Client: My target is the small subunit of nitrite reductase (NADH) from Actinomycetota. The site is mostly loops, with a few neighbouring strand residues.

Target sequence: MTRWTVVCRYDDLIPERGVAALVDGEAVAVFRTHDGVLHALSNTDPFSEASVLSRGIVGDRDGAPTVASPIYKQRFDLRTGTCLDDPDVAVARYPVRVTDGIVEVGGA

Starting antibody Fv: VH: EVTLKESGPALVKPTQTLTLTCTFSGFSLDDKRIGVGWIRQPPGKALEWLANIRSKDKKRYNPSLKNRLTISKDTSKNQVVLTMTNMDPVDTATYYCARLILLGFDVWGQGTMVTVSS VL: DIQMTQSPSSLSASVGDRVTITCLASEDIYFHLAWYQQKPGKAPKLLIYAADLLQSGVPSRFSGSGSGTDYTLTISSLQPEDFATYYCQQSRKKPWTFGGGTKVEIK

This is the structural model for those sequences.
């Protein structure tokens, strides 16, 4: 059974920016891209082990939305969590939804 | 157009070494997100991942078989080679090579059947 | 290793039916899952990657869903060309492992 954690109002999210939330004891980064789509990934940068991905720079590679970690600049595909700079590495992706204008993130 | 084709012997005796070649076209291994992998399927059974190689010679092997497997590439020939030592009748399968894009196999060769018997 | 359990192992359905196939991972795989279709005597064909993203050229009647350990492939209206065996594959941890397959037969 998926446990949903309230994060914020959808309209409070800044396009092309991330926020961090604590979801069942895990730090999760939530991003809103300019097209209004939400993405939720682990906030932990696997290369530095720092909880920082929500502070990363949102960008684009070949039409896929990305976030670059602020530490060593590895880029992660926001849809899949895969690292474009080391393709055998991926961060956890989390379910995310909007219910009555409220952003919720599901536990793993 | 992206294509891959497997070549190698159809029949191998127990204890022999199998060498399979994957010849591909329509892409290169220059992009570190792209690779070539090998997957096998025994008759009537599920698929089993064997190995993959990406650019910069980054190699990964199925741990249950790693002592028997070697993967290499020749980018000048657009080829990836798989070597599997000490073949046994249980290794009888169709062997596929496939293009690896990040974490998925999006284009597959037609496969080559390898039978291991006396 | 992450074990992938598919259910059912086989099913029979009529053209036009909605078909669902499930894949259960032995631990969370965080959407790192692909679905493949394999017709007799042919190589597998990628349908869905990252659990719910449709591969280019794949008909929109195919869709993927799920999260955590539980994932589903849905064919919204079964067509005659859809009889095949379907496999899931996790890409969360090496070794990448496949489900045992689900054979879909047309009545």
């Amino acid at each position: 059974m998926t446990r949903w954690t309230v994060v914020c109002r959808y309209d409070d999210l800044i396009p092309e920016r991330g926020v961090a939330a604590l979801v069942d004891g895990e730090a999760v980064a939530v991003f809103r891209t300019h097209d209004g789509v939400l993405h939720a990934l682990s906030n932990t940068d696997p290369f530095s082990e720092a909880s920082v991905l929500s502070r990363g720079i949102v960008g684009d590679r070949d039409g896929a939305p990305t976030v670059a970690s602020p530490i060593y600049k590895q880029r992660f595909d926001l849809r899949t969590g895969t690292c474009l700079d080391d393709p055998d590495v991926a961060v956890a992706r989390y379910p995310v939804r909007v219910t009555d204008g409220i952003v919720e993130v599901g536990g793993a | 157009e992206v294509t891959l084709k497997e070549s190698g012997p159809a029949l191998v005796k127990p204890t022999q070494t199998l060498t399979l070649t994957c010849t591909f076209s329509g892409f290169s291994l220059d992009d570190k997100r792209i690779g070539v992998g090998w997957i096998r399927q025994p008759p009537g059974k599920a698929l089993e991942w064997l190995a993959n190689i990406r650019s910069k010679d980054k190699k990964r092997y199925n741990p249950s078989l790693k002592n028997r497997l070697t993967i290499s590439k020749d980018t000048s020939k657009n080829q990836v080679v798989l070597t599997m030592t000490n073949m046994d009748p249980v290794d009888t399968a169709t062997y596929y090579c496939a293009r690896l894009i990040l974490l998925g196999f999006d284009v597959w060769g037609q496969g080559t059947m390898v039978t291991v018997s006396s | 290793d992450i074990q992938m359990t598919q259910s059912p192992s086989s099913l029979s359905a009529s053209v036009g039916d909605r078909v669902t196939i499930t894949c259960l991972a032995s631990e969370d795989i965080y959407f790192h899952l692909a679905w493949y279709q394999q017709k007799p005597g042919k190589a597998p064909k990628l349908l869905i990657y990252a659990a719910d993203l449709l591969q280019s050229g794949v008909p929109s009647r195919f869709s993927g869903s799920g999260s955590g350990t539980d994932y589903t492939l849905t064919i919204s209206s079964l067509q005659p060309e859809d009889f095949a065996t379907y496999y899931c594959q996790q890409s969360r941890k090496k070794p990448w492992t496949f489900g045992g397959g689900t054979k879909v037969e047309i009545k």

Consultant: The structures and binding effects here are computed, not measured, and may be mistaken. Antibody residues carry HC or LC for heavy or light chain and are numbered sequentially along each; unprefixed residues are the target's. The site includes an acidic loop, D85 to D88, and the stretch from A90 to P95.

Client: What does LC R92->V do?

Consultant: It is expected to reduce affinity sharply. The CDR-L3 arginine hydrogen-bonds to the backbone of A90, which a valine side chain cannot do. That may explain the loss, but the variant has no reliable modelled pose. The start remains the current lead.

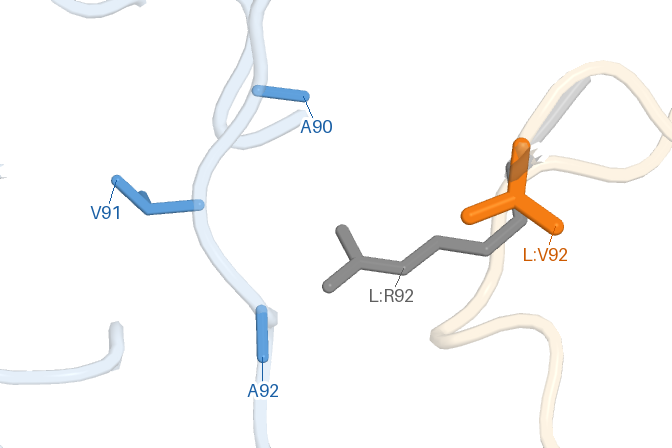
LC R92->V near A90, V91 and A92, with the old side chain gray, the new one orange and target residues blue. Only one of the repeated predictions is pictured each time, with dashes for its possible hydrogen bonds; only those that persist from model to model count as bonds in the text.

Client: And LC H32->I/D52->E?

Consultant: Predicted binding is much weaker. LC H32 hydrogen-bonds to the T80 backbone and rests against A90, while LC D52 forms a salt bridge with R93. The variant cannot be placed with confidence, and neither change can be blamed alone.

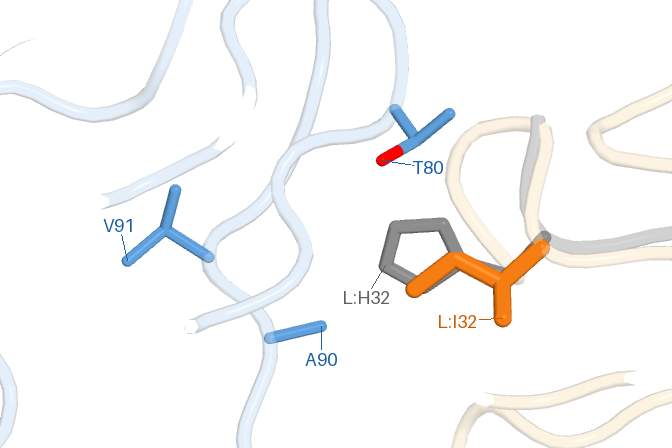
LC H32->I with target T80, A90 and V91.

Client: What about LC D28->T?

Consultant: The modelled interface improves, making this the current lead. Both side chains lie against A108 from CDR-L1, so contacts alone don't explain it. Perhaps a neutral residue suits the end of the target chain better than an acid.

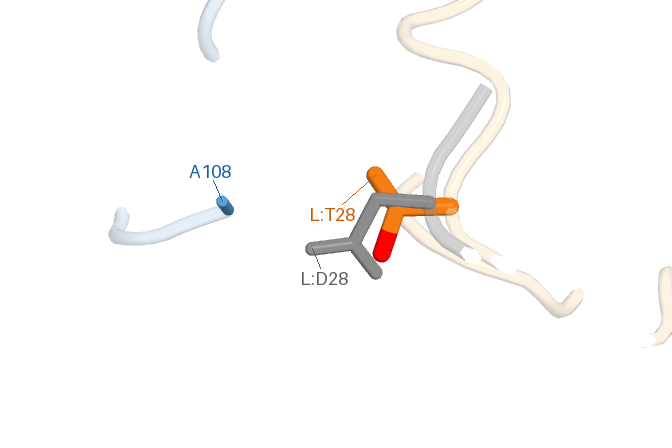
LC D28->T beside target A108.

Client: How does LC Y30->R fare on that background?

Consultant: It is predicted to bind more weakly. The CDR-L1 ring covers A92 and A108, whereas arginine only grazes A92, suggesting that this patch prefers a broad nonpolar surface. Salt bridges from HC R33 to D62 and HC R54 to D88 also disappear.

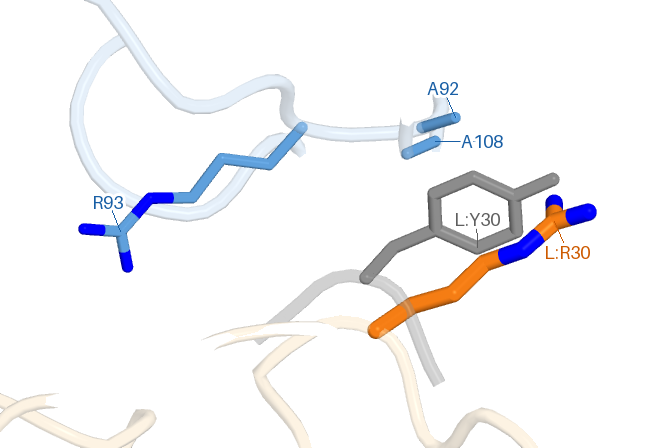
LC Y30->R with target A92, R93 and A108.

Client: And HC L102->V/LC F31->W?

Consultant: A large predicted loss. HC L102 in CDR-H3 contacts T82, and LC F31 in CDR-L1 sits against R93, Y94 and P95. Shortening one or enlarging the other could spoil the fit, but there is no dependable pose to show how.

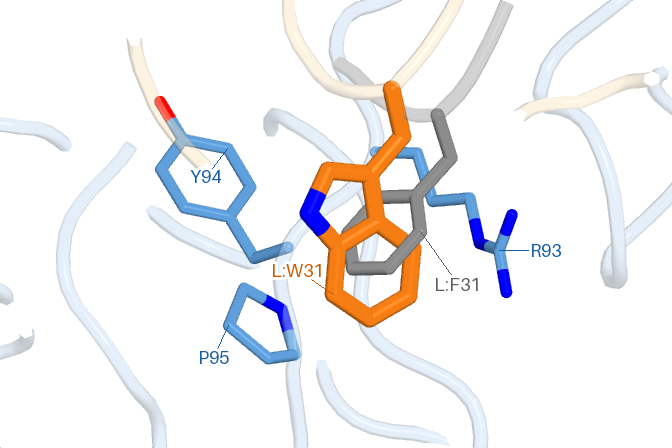
LC F31->W with target R93, Y94 and P95.

Client: What happens with HC R60->H?

Consultant: Predicted binding is about the same, so the current lead stays. This CDR-H2 position trades a salt bridge with D88 for packing against it, suggesting that this particular charge is dispensable.

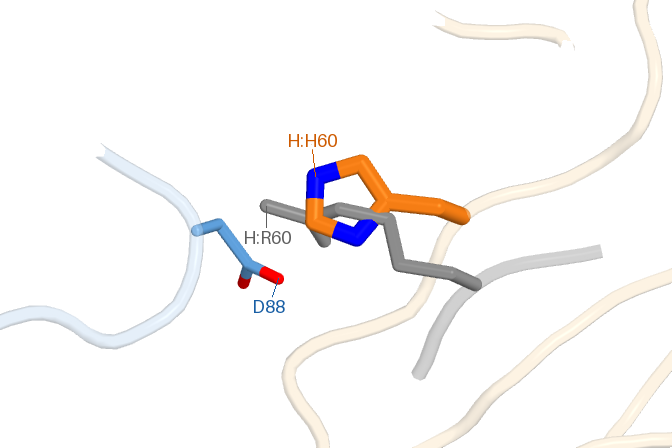
HC R60->H beside target D88.

Client: And HC I101->L/G104->A?

Consultant: This design is predicted to bind more tightly and becomes the current lead. Neither original CDR-H3 residue has a steady target contact; afterwards, only the leucine brushes P87. Elsewhere, HC N52 gains a hydrogen bond to D88, and HC R54 gains a salt bridge with D86 and packing against D88. The effect may be indirect, through loop shape, and the credit belongs to the pair.

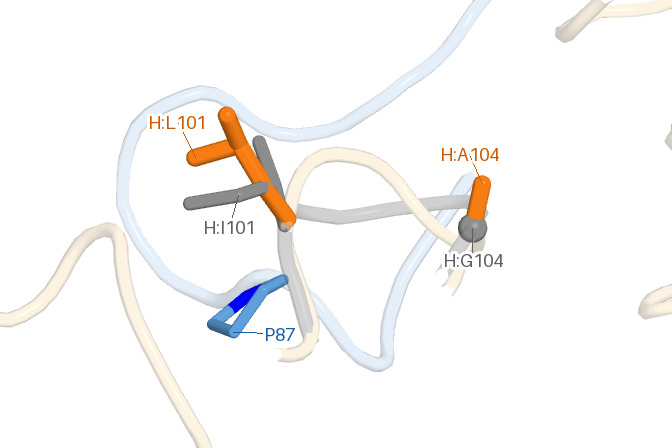
HC I101->L/G104->A near target P87, with the old binder laid onto the new pose.

Client: What does LC D52->Y do?

Consultant: The modelled interface deteriorates. From CDR-L2, tyrosine lies against R93 and hydrogen-bonds to it and to the R79 backbone, but the salt bridge with R93 is gone, as are some heavy-chain contacts with the acidic loop. Charge pairing seems worth more here than added contacts.

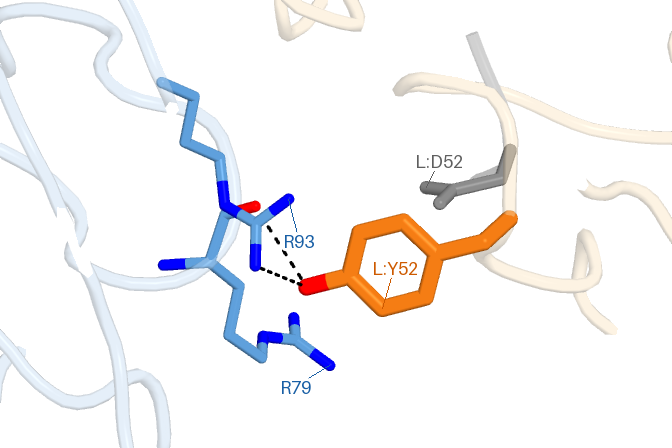
LC D52->Y with target R79 and R93.

Client: How about HC L103->I?

Consultant: That is expected to reduce affinity. The CDR-H3 leucine nestles against T82, D88, V89 and A90, with a backbone-to-backbone hydrogen bond to P87. Isoleucine only skims T82 and P87. It is similarly hydrophobic but branches nearer the backbone, so shape probably matters.

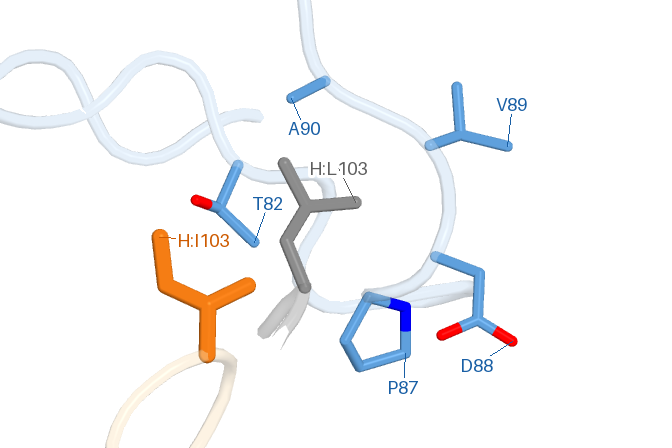
HC L103->I with target T82 and P87 through A90.

Client: And HC R33->Q/I34->N?

Consultant: Expected affinity is essentially unchanged, and the pair is not kept. In CDR-H1, glutamine removes a positive charge near R61, contacts R61 and L84, and hydrogen-bonds to the L84 backbone. Asparagine loses isoleucine's faint touch on P87, and other acidic-loop contacts lapse. Gains and losses may cancel.

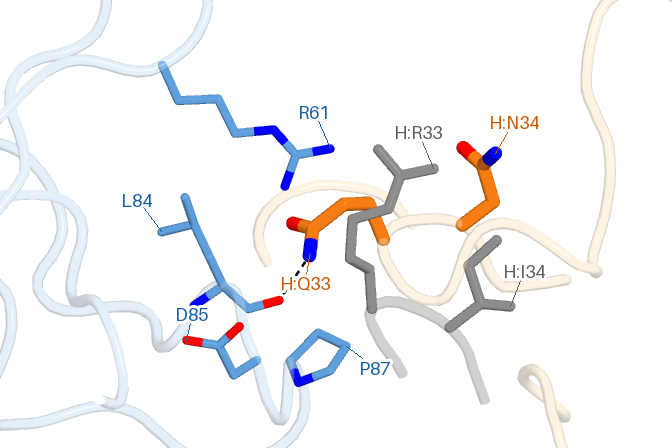
HC R33->Q/I34->N with target R61, L84, D85 and P87.

Client: What about HC L103->N?

Consultant: Predicted binding is weaker. Asparagine hydrogen-bonds to the P87 backbone but gives up leucine's packing. Together with the isoleucine design, this suggests the position needs both nonpolar surface and a suitable shape.

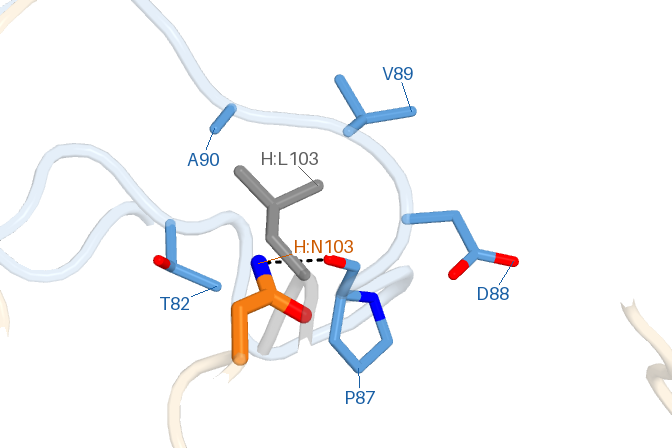
HC L103->N with target T82 and P87 through A90.

Client: And HC R33->F?

Consultant: The modelled interface deteriorates markedly. Phenylalanine removes the like-charge pairing with R61 and leans on R61 and L84. HC K32, HC N52 and HC R54 lose acidic-loop contacts, but the latter two also do so in the glutamine design, so the size of the drop is unexplained. A flexible polar side chain may fit better than a ring.

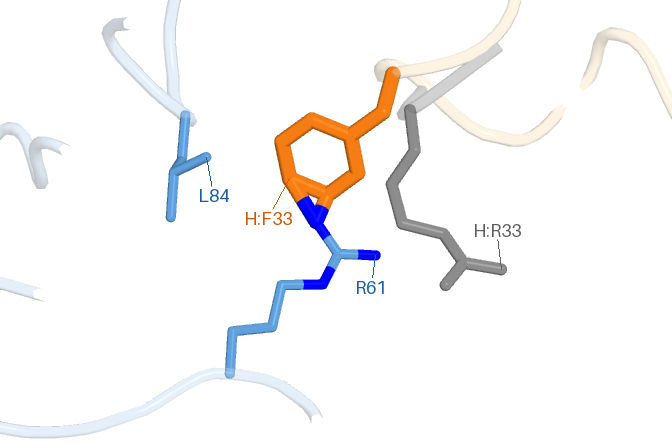
HC R33->F near target R61 and L84, with the old binder laid onto the new pose.

Client: How does HC R54->Y fare?

Consultant: It is expected to enhance affinity, and this design becomes the current lead. The CDR-H2 arginine forms salt bridges with D86 and D88. Tyrosine gives these up, keeps the packing against P87 and D88, and hydrogen-bonds to D88. HC K58 gains a salt bridge with D88, although HC N52 and HC L100 lose contacts. Plausibly the ring suits the proline while a neighbour supplies the charge.

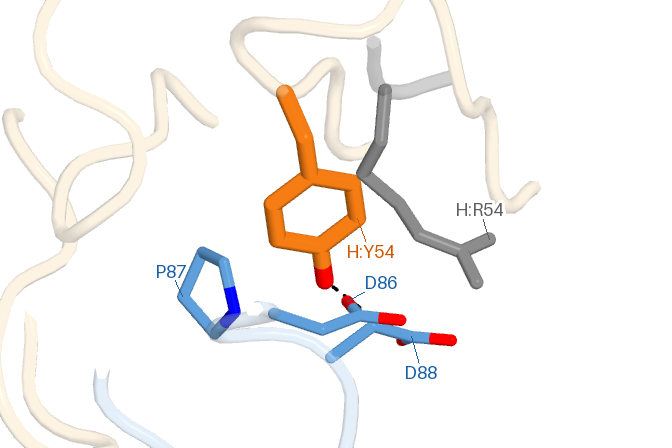
HC R54->Y with target D86, P87 and D88.

Client: And HC K32->Y/LC Y49->D?

Consultant: It is predicted to bind far more weakly. HC K32 has a salt bridge with D85, despite sitting near R75; tyrosine makes only glancing contact with L84, D85 and P87. Framework residue LC Y49 hydrogen-bonds to R79 and rests on T80, while aspartate holds no steady contact. Either loss, or both, could be responsible.

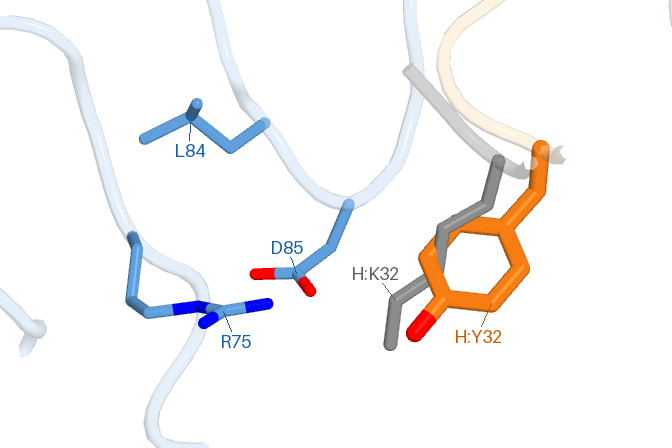
HC K32->Y with target R75, L84 and D85.

Client: What does HC R60->K do?

Consultant: There is no clear predicted gain or loss, so arginine stays. Lysine preserves the packing and salt bridge with D88, which probably explains the tolerance, though LC K94 loses its hydrogen bond to the D88 backbone.

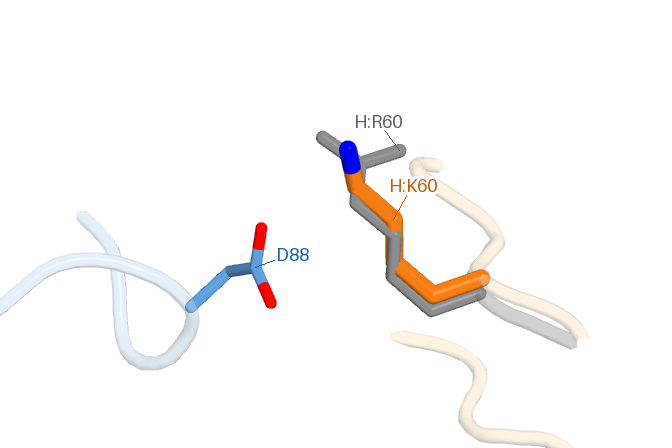
HC R60->K beside target D88.

Client: And LC Y30->F?

Consultant: Predicted binding holds about level, and tyrosine stays. Phenylalanine meets A92, Y94 and A108 just as tyrosine does, so the ring appears to matter more than its hydroxyl.

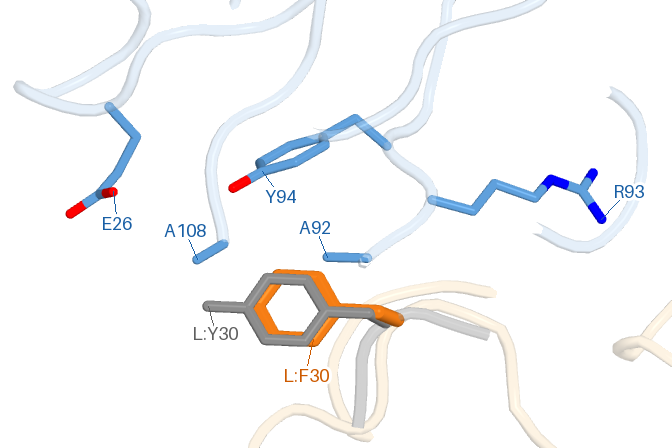
LC Y30->F with target E26, A92, R93, Y94 and A108.

Client: What about HC R33->Y/Y54->K?

Consultant: A large predicted loss. HC Y33 hydrogen-bonds to R61 and contacts R61 and L84, but lacks arginine's salt bridge with D62. HC K54 pairs with D86 and D88, while HC K58 loses its hold on D88. The changes can't be separated, though both echo earlier comparisons: a ring at HC 33 and a cation at HC 54 are each the less favored option.

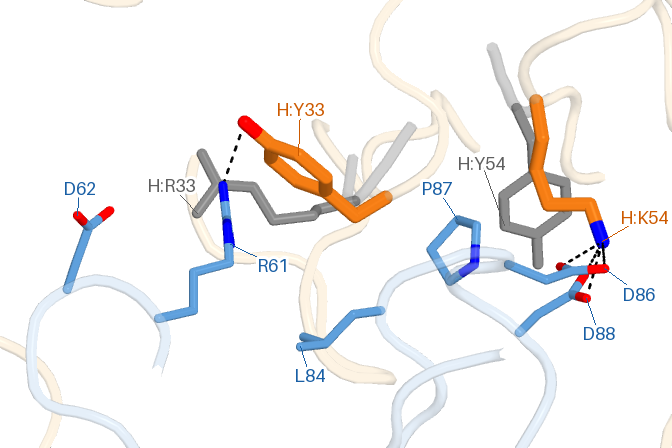
HC R33->Y/Y54->K with target R61, D62, L84, D86, P87 and D88.

Client: Which design ranks highest overall?

Consultant: The one carrying LC D28->T and HC R54->Y/I101->L/G104->A. Its predicted binding is much stronger than the start's, and its interface is modelled with confidence.

Its sequence: VH: EVTLKESGPALVKPTQTLTLTCTFSGFSLDDKRIGVGWIRQPPGKALEWLANIYSKDKKRYNPSLKNRLTISKDTSKNQVVLTMTNMDPVDTATYYCARLLLLAFDVWGQGTMVTVSS VL: DIQMTQSPSSLSASVGDRVTITCLASETIYFHLAWYQQKPGKAPKLLIYAADLLQSGVPSRFSGSGSGTDYTLTISSLQPEDFATYYCQQSRKKPWTFGGGTKVEIK

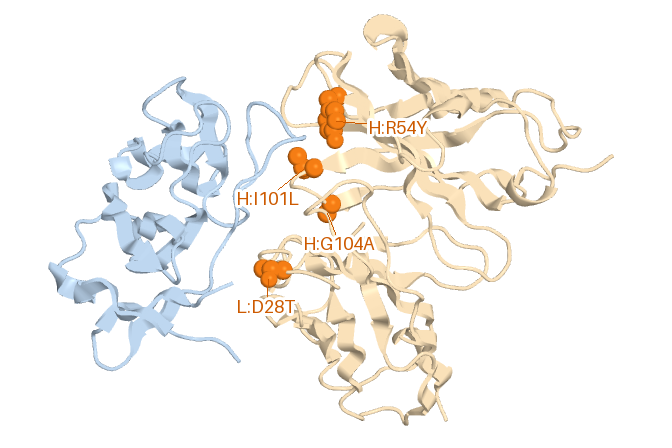
The whole final complex, target pale blue and binder pale orange, with side chains that differ from the start as orange spheres.

Client: So what does this target want from a binder?

Consultant: The predictions favor positive charges around the acidic loop, from HC K32, HC K58 and LC K94, with tyrosine at HC 54 against P87 and D88. HC 60 accepts arginine, lysine or histidine. In CDR-H3, they favor leucine at HC 103 against T82 and A90, supported by the HC L101/A104 pair.

On the light chain, they favor an aromatic ring at LC 30, aspartate at LC 52 opposite R93, threonine over aspartate at LC 28, and arginine over valine at LC 92. LC F31, LC H32, LC Y49 and HC L102 also line the interface, though their replacements, like that of HC K32, appear only in paired changes.

They argue against aromatics at HC 33, isoleucine or asparagine at HC 103, and assuming that another positive charge beside the acidic loop must help.